# Shaping a minibinder against NADH-quinone oxidoreductase

The starting design is a helical minibinder of 85 residues, set against NADH-quinone oxidoreductase from Coprothermobacter, possibly just one domain of it.

Target: MSLLPGVEQSKLQRYGLNGEGEREIVDVDVLKLLEFITDFKDVLRFITITAYPEEDRLFMQYHFSYGNWVCSLKLPVPEDKTVPSITPLLPAADWAEREIMDLFDIKFSNHPRPKRLIIPDDAKRGIYLDF

Starting design: MSRKEELENAKNITLYNFAFHFARAQGKDPDEASLIAQNFLEAVAPISFEEQLEIMKELKKEYKNKELAEKLVKHFEEILEEYKQ

This is the structural model for those sequences.
């Protein structure tokens, strides 16, 4: 019995995912992230991107769902705070990346709309980092 | 994706981040905060955008990072204003 109809188990296993339970979290690098998007963008629903500091480093998580199952990909943010945009592959990510850019001063390379969404020129970037 | 669908996605992303960072400020680890945010989004999904905004404004009063709370409420207000056009 397939718990995720239309999702190939062999593709999930490439990422250390079982497709079981309510939630799975896996660590990825940039290459694995981009491969995951290519493999699954047509079968998983994009939820959002979150970012947070942990032990003097920034991390991002990319959240996807299939029914009640949630898959989260954890990416360490490089020291130069530049990650590739997934918006060219997955347009639904546009707002999430722009919001992260405004809140954490993370740059998304190859983003089709690199403009800041809401912050005026005199606004401080990275306001979440003040904790 | 239609413009209205884009605005609905943006609204949901803003709601998620609002709840996520609220939970993080209360000491929840990122995995717990993500679960709280998902549950919050599902709980408020049936009510109107205007009612969702009012809930955000109430929760803003308890937010530790007031600048973040104001910015996220402003994001939501701008989305709602365009959605109503």
């Amino acid at each position: 019995m397939s718990l995720l109809p239309g999702v190939e188990q062999s593709k999930l296993q490439r990422y250390g995912l079982n497709g079981e339970g309510e939630r799975e979290i896996v660590d990825v690098d940039v290459l694995k992230l981009l491969e995951f998007i290519t493999d699954f963008k047509d079968v998983l629903r994009f939820i959002t991107i979150t970012a947070y500091p942990e032990e003097d480093r920034l991390f991002m998580q990319y959240h996807f769902s299939y029914g009640n199952w949630v898959c989260s990909l954890k990416l360490p943010v490089p020291e130069d705070k530049t990650v590739p945009s997934i918006t060219p592959l997955l347009p639904a990510a546009d707002w999430a990346e722009r919001e992260i850019m405004d809140l954490f001063d993370i740059k998304f390379s190859n983003h089709p709309r690199p403009k800041r969404l809401i912050i005026p020129d005199d606004a401080k970037r990275g306001i979440y980092l003040d904790f | 994706m239609s413009r209205k669908e884009e605005l609905e996605n943006a609204k949901n992303i803003t709601l998620y981040n609002f709840a996520f960072h609220f939970a993080r400020a209360q000491g929840k680890d990122p995995d717990e905060a993500s679960l709280i945010a998902q549950n919050f989004l599902e709980a408020v999904a049936p009510i109107s955008f205007e009612e969702q905004l009012e809930i955000m404004k109430e929760l803003k009063k308890e937010y530790k990072n007031k600048e973040l709370a104001e910015k996220l409420v402003k994001h939501f207000e701008e989305i709602l204003e365009e959605y109503k056009q």

The binder's first helix spans the target's helical W95 and E99 and its strand residues I47, T48, T50 and Y52. The second helix meets target R23 and Y52, while the fourth lies near target L103, I118 and Y128.

Every structure and binding outcome here is computed, not measured. Each step mutates the best design so far, called the template, and is compared with it.

## 1. F to M at position 20

Binder F20, in the first helix, rests against target T50 and Y52. Can a flexible methionine replace the ring?

Result: Predicted affinity is much lower, and no reliable pose emerges. The flat ring may provide a fit that methionine cannot.

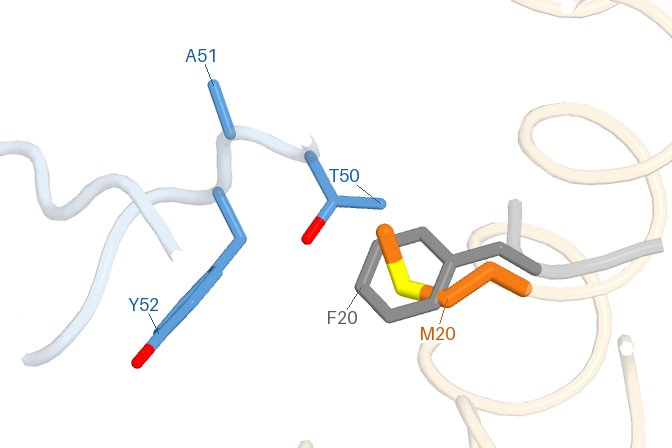
F to M at position 20 near target T50 and Y52, with the old side chain gray, the new one orange and target residues blue. The close-ups each come from a single predicted structure, whose polar contacts are dashed; the description keeps to bonds found in a majority of the models.

## 2. S to T at position 34

Binder S34, in the second helix, only grazes target R23, Q61 and H63. What does one more methyl group do?

Result: It is predicted to strengthen binding. Threonine settles against target R23, probably filling a small gap, although binder M1 loses target A92. T34 enters the template.

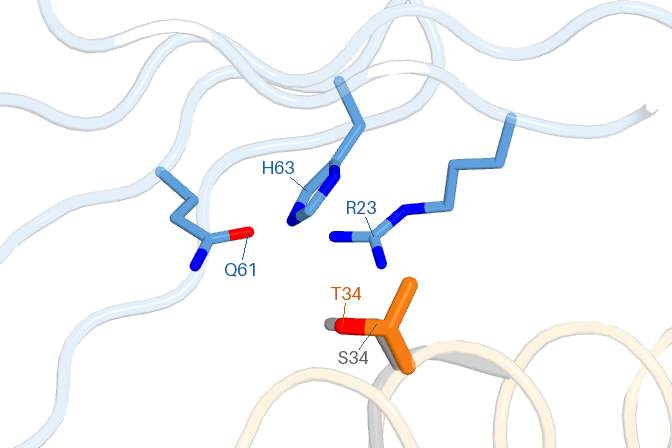
S to T at position 34, beside target R23, Q61 and H63.

## 3. A to G at position 10, T to L at position 34

Binder A10, in the first helix, touches target W95, and binder T34 touches target R23. What happens when one shrinks and the other grows?

Result: Predicted affinity is lower. Leucine adds target H63, but glycine scarcely reaches W95, and binder T14 loses its hydrogen bonds to target W95 and E99. Glycine may loosen the helix, though neither mutation is tested alone.

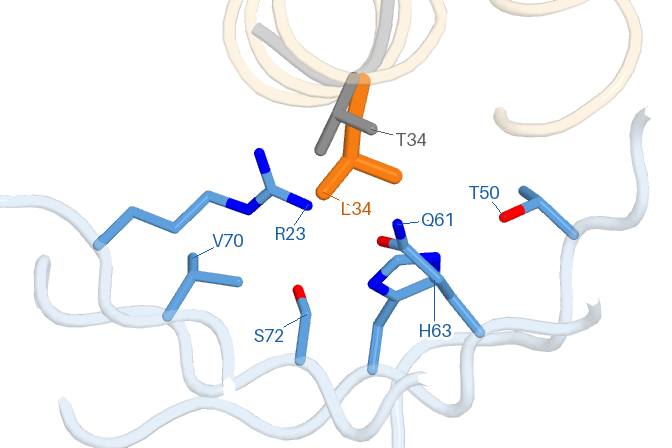
T to L at position 34, with target R23, Q61 and H63.

## 4. F to W at position 20

Is there room for a larger ring where binder F20 meets target T50 and Y52?

Result: The mutation is predicted to be harmless, with no clear gain. Tryptophan keeps both contacts, suggesting that an aromatic face is what counts. The template retains phenylalanine.

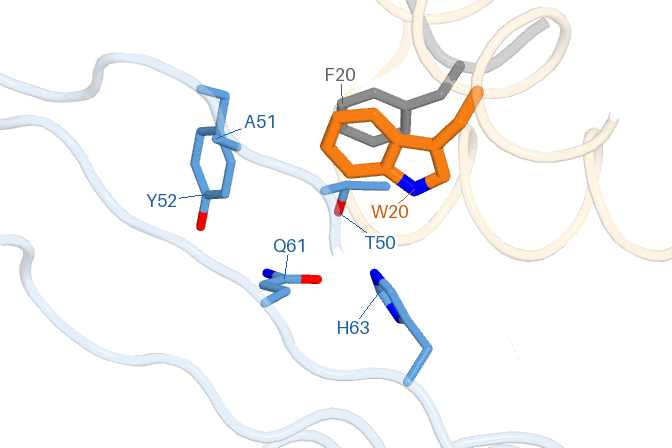
F to W at position 20, near target T50 and Y52.

## 5. Y to V at position 16

Binder Y16, in the first helix, covers target I47, T48 and T50. Will a compact hydrophobic residue serve?

Result: Valine is predicted to weaken binding greatly. It keeps I47 and T48 but misses T50, and binder T14 loses both hydrogen bonds. Tyrosine's reach probably helps seat the helix.

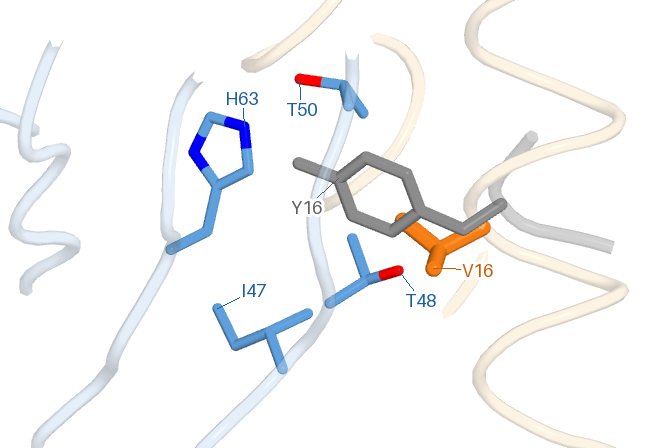
Y to V at position 16, facing target I47, T48 and T50.

## 6. L to I at position 68, Y to W at position 83

In the fourth helix, binder L68 touches target L103, while binder Y83 has no lasting target contact. How does this pair of conservative mutations fare?

Result: Predicted affinity is higher, and both join the template. Isoleucine still touches L103 and tryptophan stays off the interface, so the contacts neither explain the gain nor identify its source.

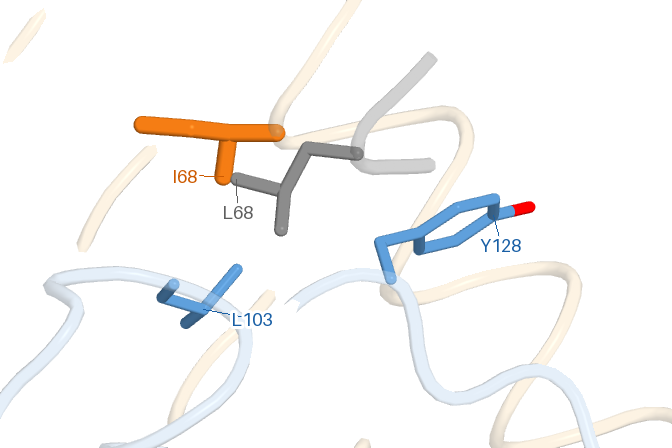
L to I at position 68, near target L103 and Y128.

## 7. N to A at position 17

Binder N17, in the first helix, hydrogen-bonds to target E99. What follows from removing its amide?

Result: The mutation is predicted to be helpful. Alanine only brushes E99, and binder H75 gains contact with target I118. Perhaps alanine's preference for helices, or the cost of burying an amide, outweighs the lost bond. A17 is carried forward.

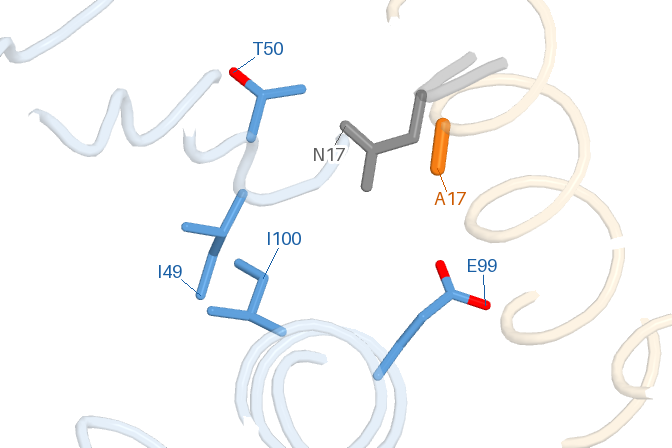
N to A at position 17, with target T50 and E99.

## 8. I to T at position 13, H to L at position 75

Binder I13, in the first helix, contacts target W95 and A96. Binder H75, in the fourth, touches target W95, D102 and I118 and hydrogen-bonds to E99. Can polarity move from one site to the other?

Result: Predicted affinity is essentially unchanged, so the template stands. Threonine, branched like isoleucine, keeps both contacts. Leucine loses the hydrogen bond but touches target W95, E99 and L117. Opposing effects could be cancelling.

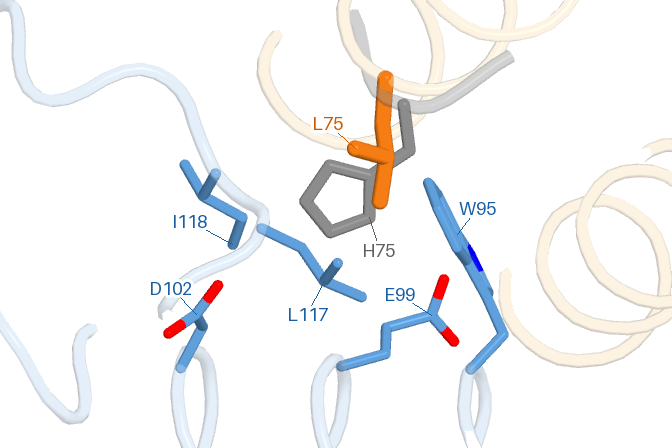
H to L at position 75, among target W95, E99, D102, L117 and I118.

## 9. F to D at position 20

Binder F20 lies against target T50 and Y52. How does a short, acidic side chain do here?

Result: Aspartate is predicted to be very harmful. It loses Y52 and hardly reaches T50. Together with methionine and tryptophan, this suggests a need for an aromatic ring.

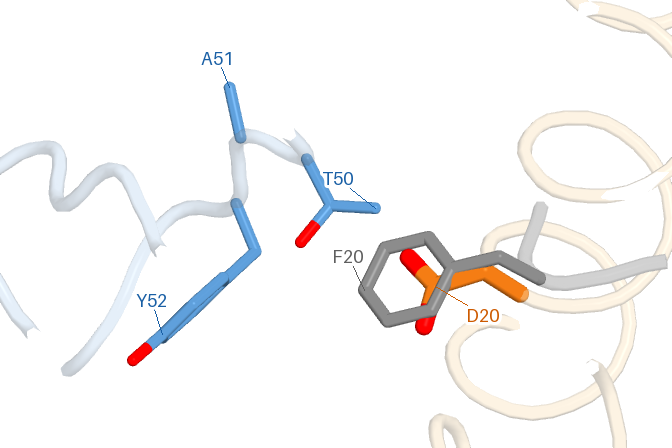
D replacing F at position 20, near target T50 and Y52.

## 10. A to I at position 10, I to F at position 13

Binder A10 and I13 both touch target W95, and I13 also meets A96. What does more hydrophobic bulk bring?

Result: Predicted affinity is far lower. The old contacts persist, and phenylalanine adds target F46 and T48. Crowding is plausible, but either mutation could be responsible.

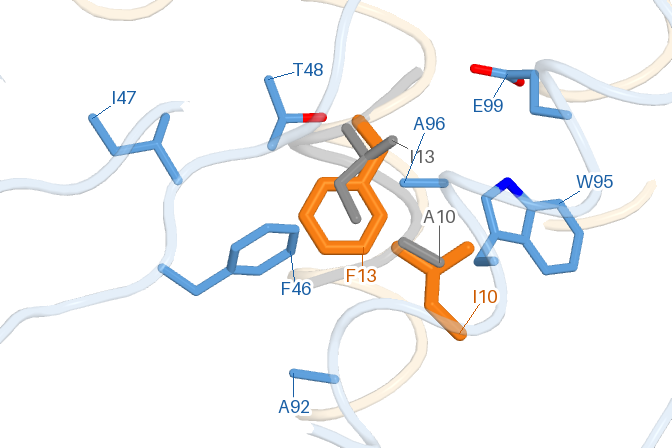
A to I at position 10 and I to F at position 13, with target F46, T48, W95 and A96.

## 11. I to L at position 13

Leucine is an isomer of the binder isoleucine that contacts target W95 and A96. Does the branch point matter?

Result: The mutation is predicted to weaken binding sharply, although leucine keeps both contacts and adds target T48. Since threonine is tolerated in step 8, alongside another mutation, branching next to the backbone may suit this site.

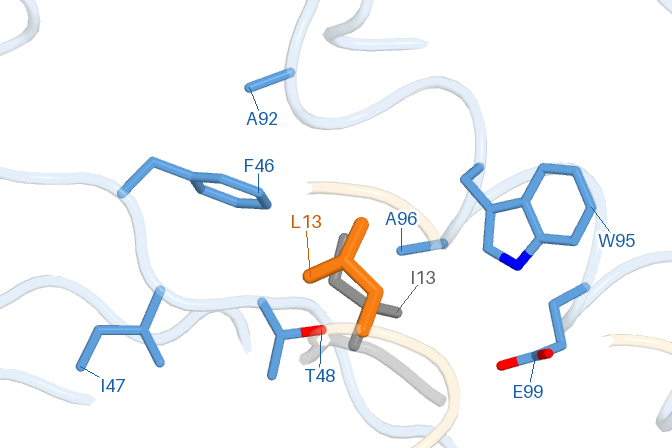
I to L at position 13, near target T48, W95 and A96.

## 12. L to H at position 35, E to I at position 67

Binder L35, in the second helix, skims target R23, and binder E67, in the fourth, skims target I127. What comes of reversing their polarity?

Result: The pair is predicted to be harmless but is not adopted. Neither new residue holds a target contact, suggesting peripheral positions. A new salt bridge from binder K71 to target D102 brings no evident benefit.

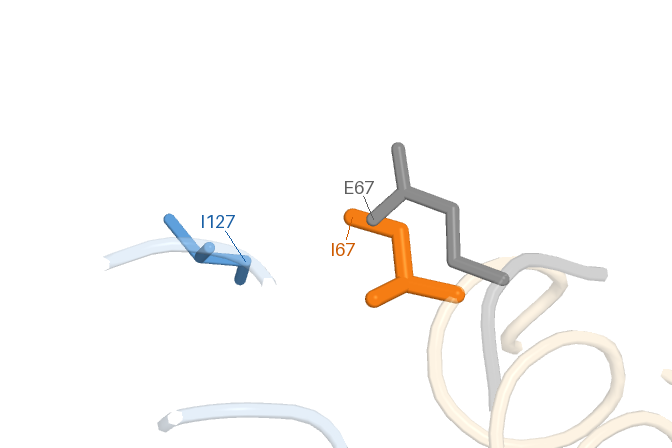
E to I at position 67, near target I127.

## 13. N to F at position 9, I to R at position 13

In the first helix, binder N9 hydrogen-bonds to the backbone of target A92, while binder I13 contacts target W95 and A96. How do a ring and a long, charged side chain compare?

Result: Predicted affinity is much lower. Phenylalanine touches A92 without the bond. Arginine bonds to the backbone of target I47 and meets T48 and W95, but loses A96. A poor fit at 13 would match step 11, though position 9 may contribute.

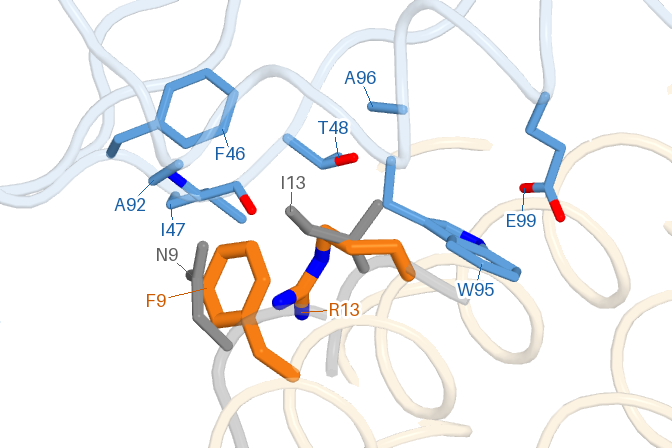
N to F at position 9 and I to R at position 13, with target I47, T48, A92, W95 and A96.

## 14. A to K at position 10

Binder A10 sits against target W95. Can this position hold a charge?

Result: Predicted affinity stays about level, and the template keeps alanine. Lysine preserves the contact, perhaps through its hydrocarbon stem while its charge faces water.

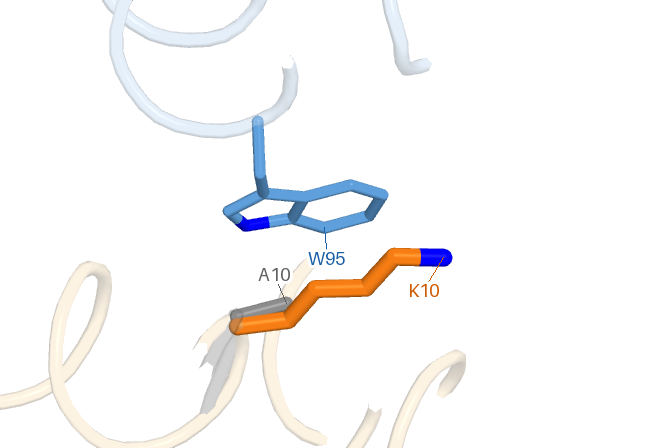
A to K at position 10, beside target W95.

## 15. P to R at position 30

Binder P30, in the second helix, leans on target Y52. What does arginine make of this spot?

Result: It is predicted to be strongly harmful. Arginine keeps Y52, adds target Q61 and forms a salt bridge with target E54, but approaches the positive target K74. Repulsion, or the loss of proline's rigidity, may outweigh these additions.

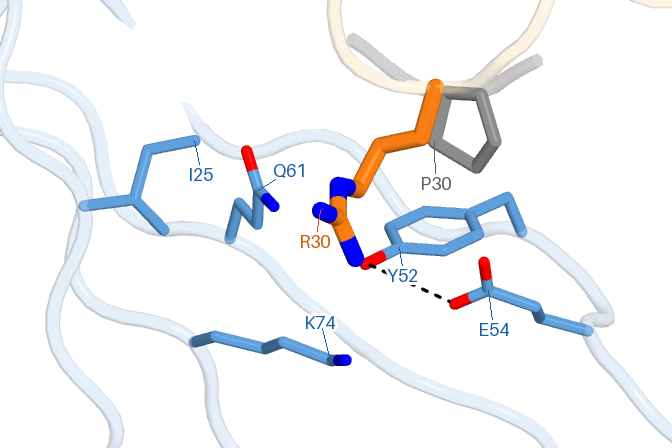
P to R at position 30, with target Y52, E54, Q61 and K74.

## 16. Y to S at position 16, Q to A at position 38

Binder Y16 covers target I47, T48 and T50, and binder Q38, in the second helix, touches target V70. What if both are shortened?

Result: The pair is predicted to weaken binding. Serine merely grazes T48, and alanine loses V70. Reduced coverage fits step 5, though the contacts do not explain why valine alone fares worse.

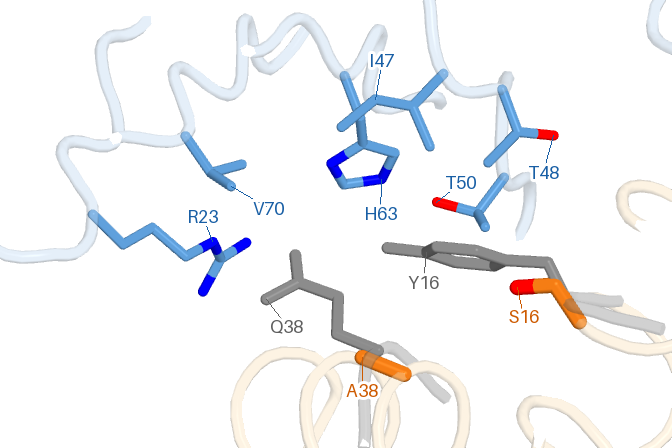
Y to S at position 16 and Q to A at position 38, near target I47, T48, T50 and V70.

## What this target wants from a binder

The best design is the template from step 7, carrying T34, I68, W83 and A17. Its predicted affinity is far higher than the starting design's, and its interface is modelled with confidence.

Final design: MSRKEELENAKNITLYAFAFHFARAQGKDPDEATLIAQNFLEAVAPISFEEQLEIMKELKKEYKNKEIAEKLVKHFEEILEEWKQ

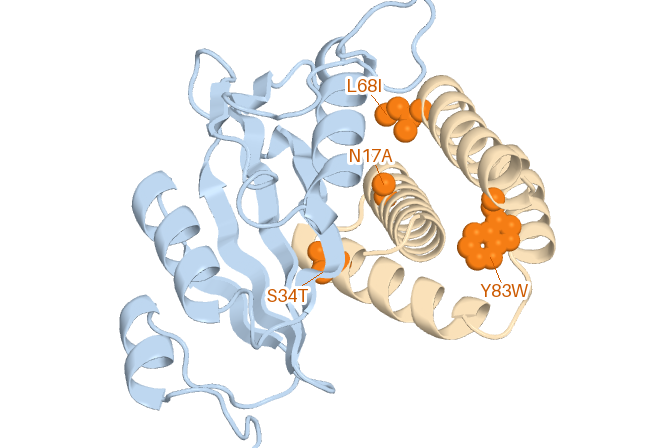
The final complex, with the target pale blue, the binder pale orange and side chains that differ from the start as orange spheres.

The predictions favor an interface carried by the binder's first helix: a compact, beta-branched residue at 13 against target W95 and A96, tyrosine at 16 across target I47, T48 and T50, and an aromatic ring at 20 against target T50 and Y52. They prefer alanine to asparagine at 17 and accept alanine or lysine at 10.

In the second helix, they favor proline over arginine at 30 and threonine over serine at 34. In the fourth, binder I68 and W83 are supported only as a pair.

The predictions argue against shrinking position 16, removing the ring at 20, or placing leucine and probably larger residues at 13. Extra contacts alone do not mean higher predicted affinity, and the shape of a side chain appears to matter more.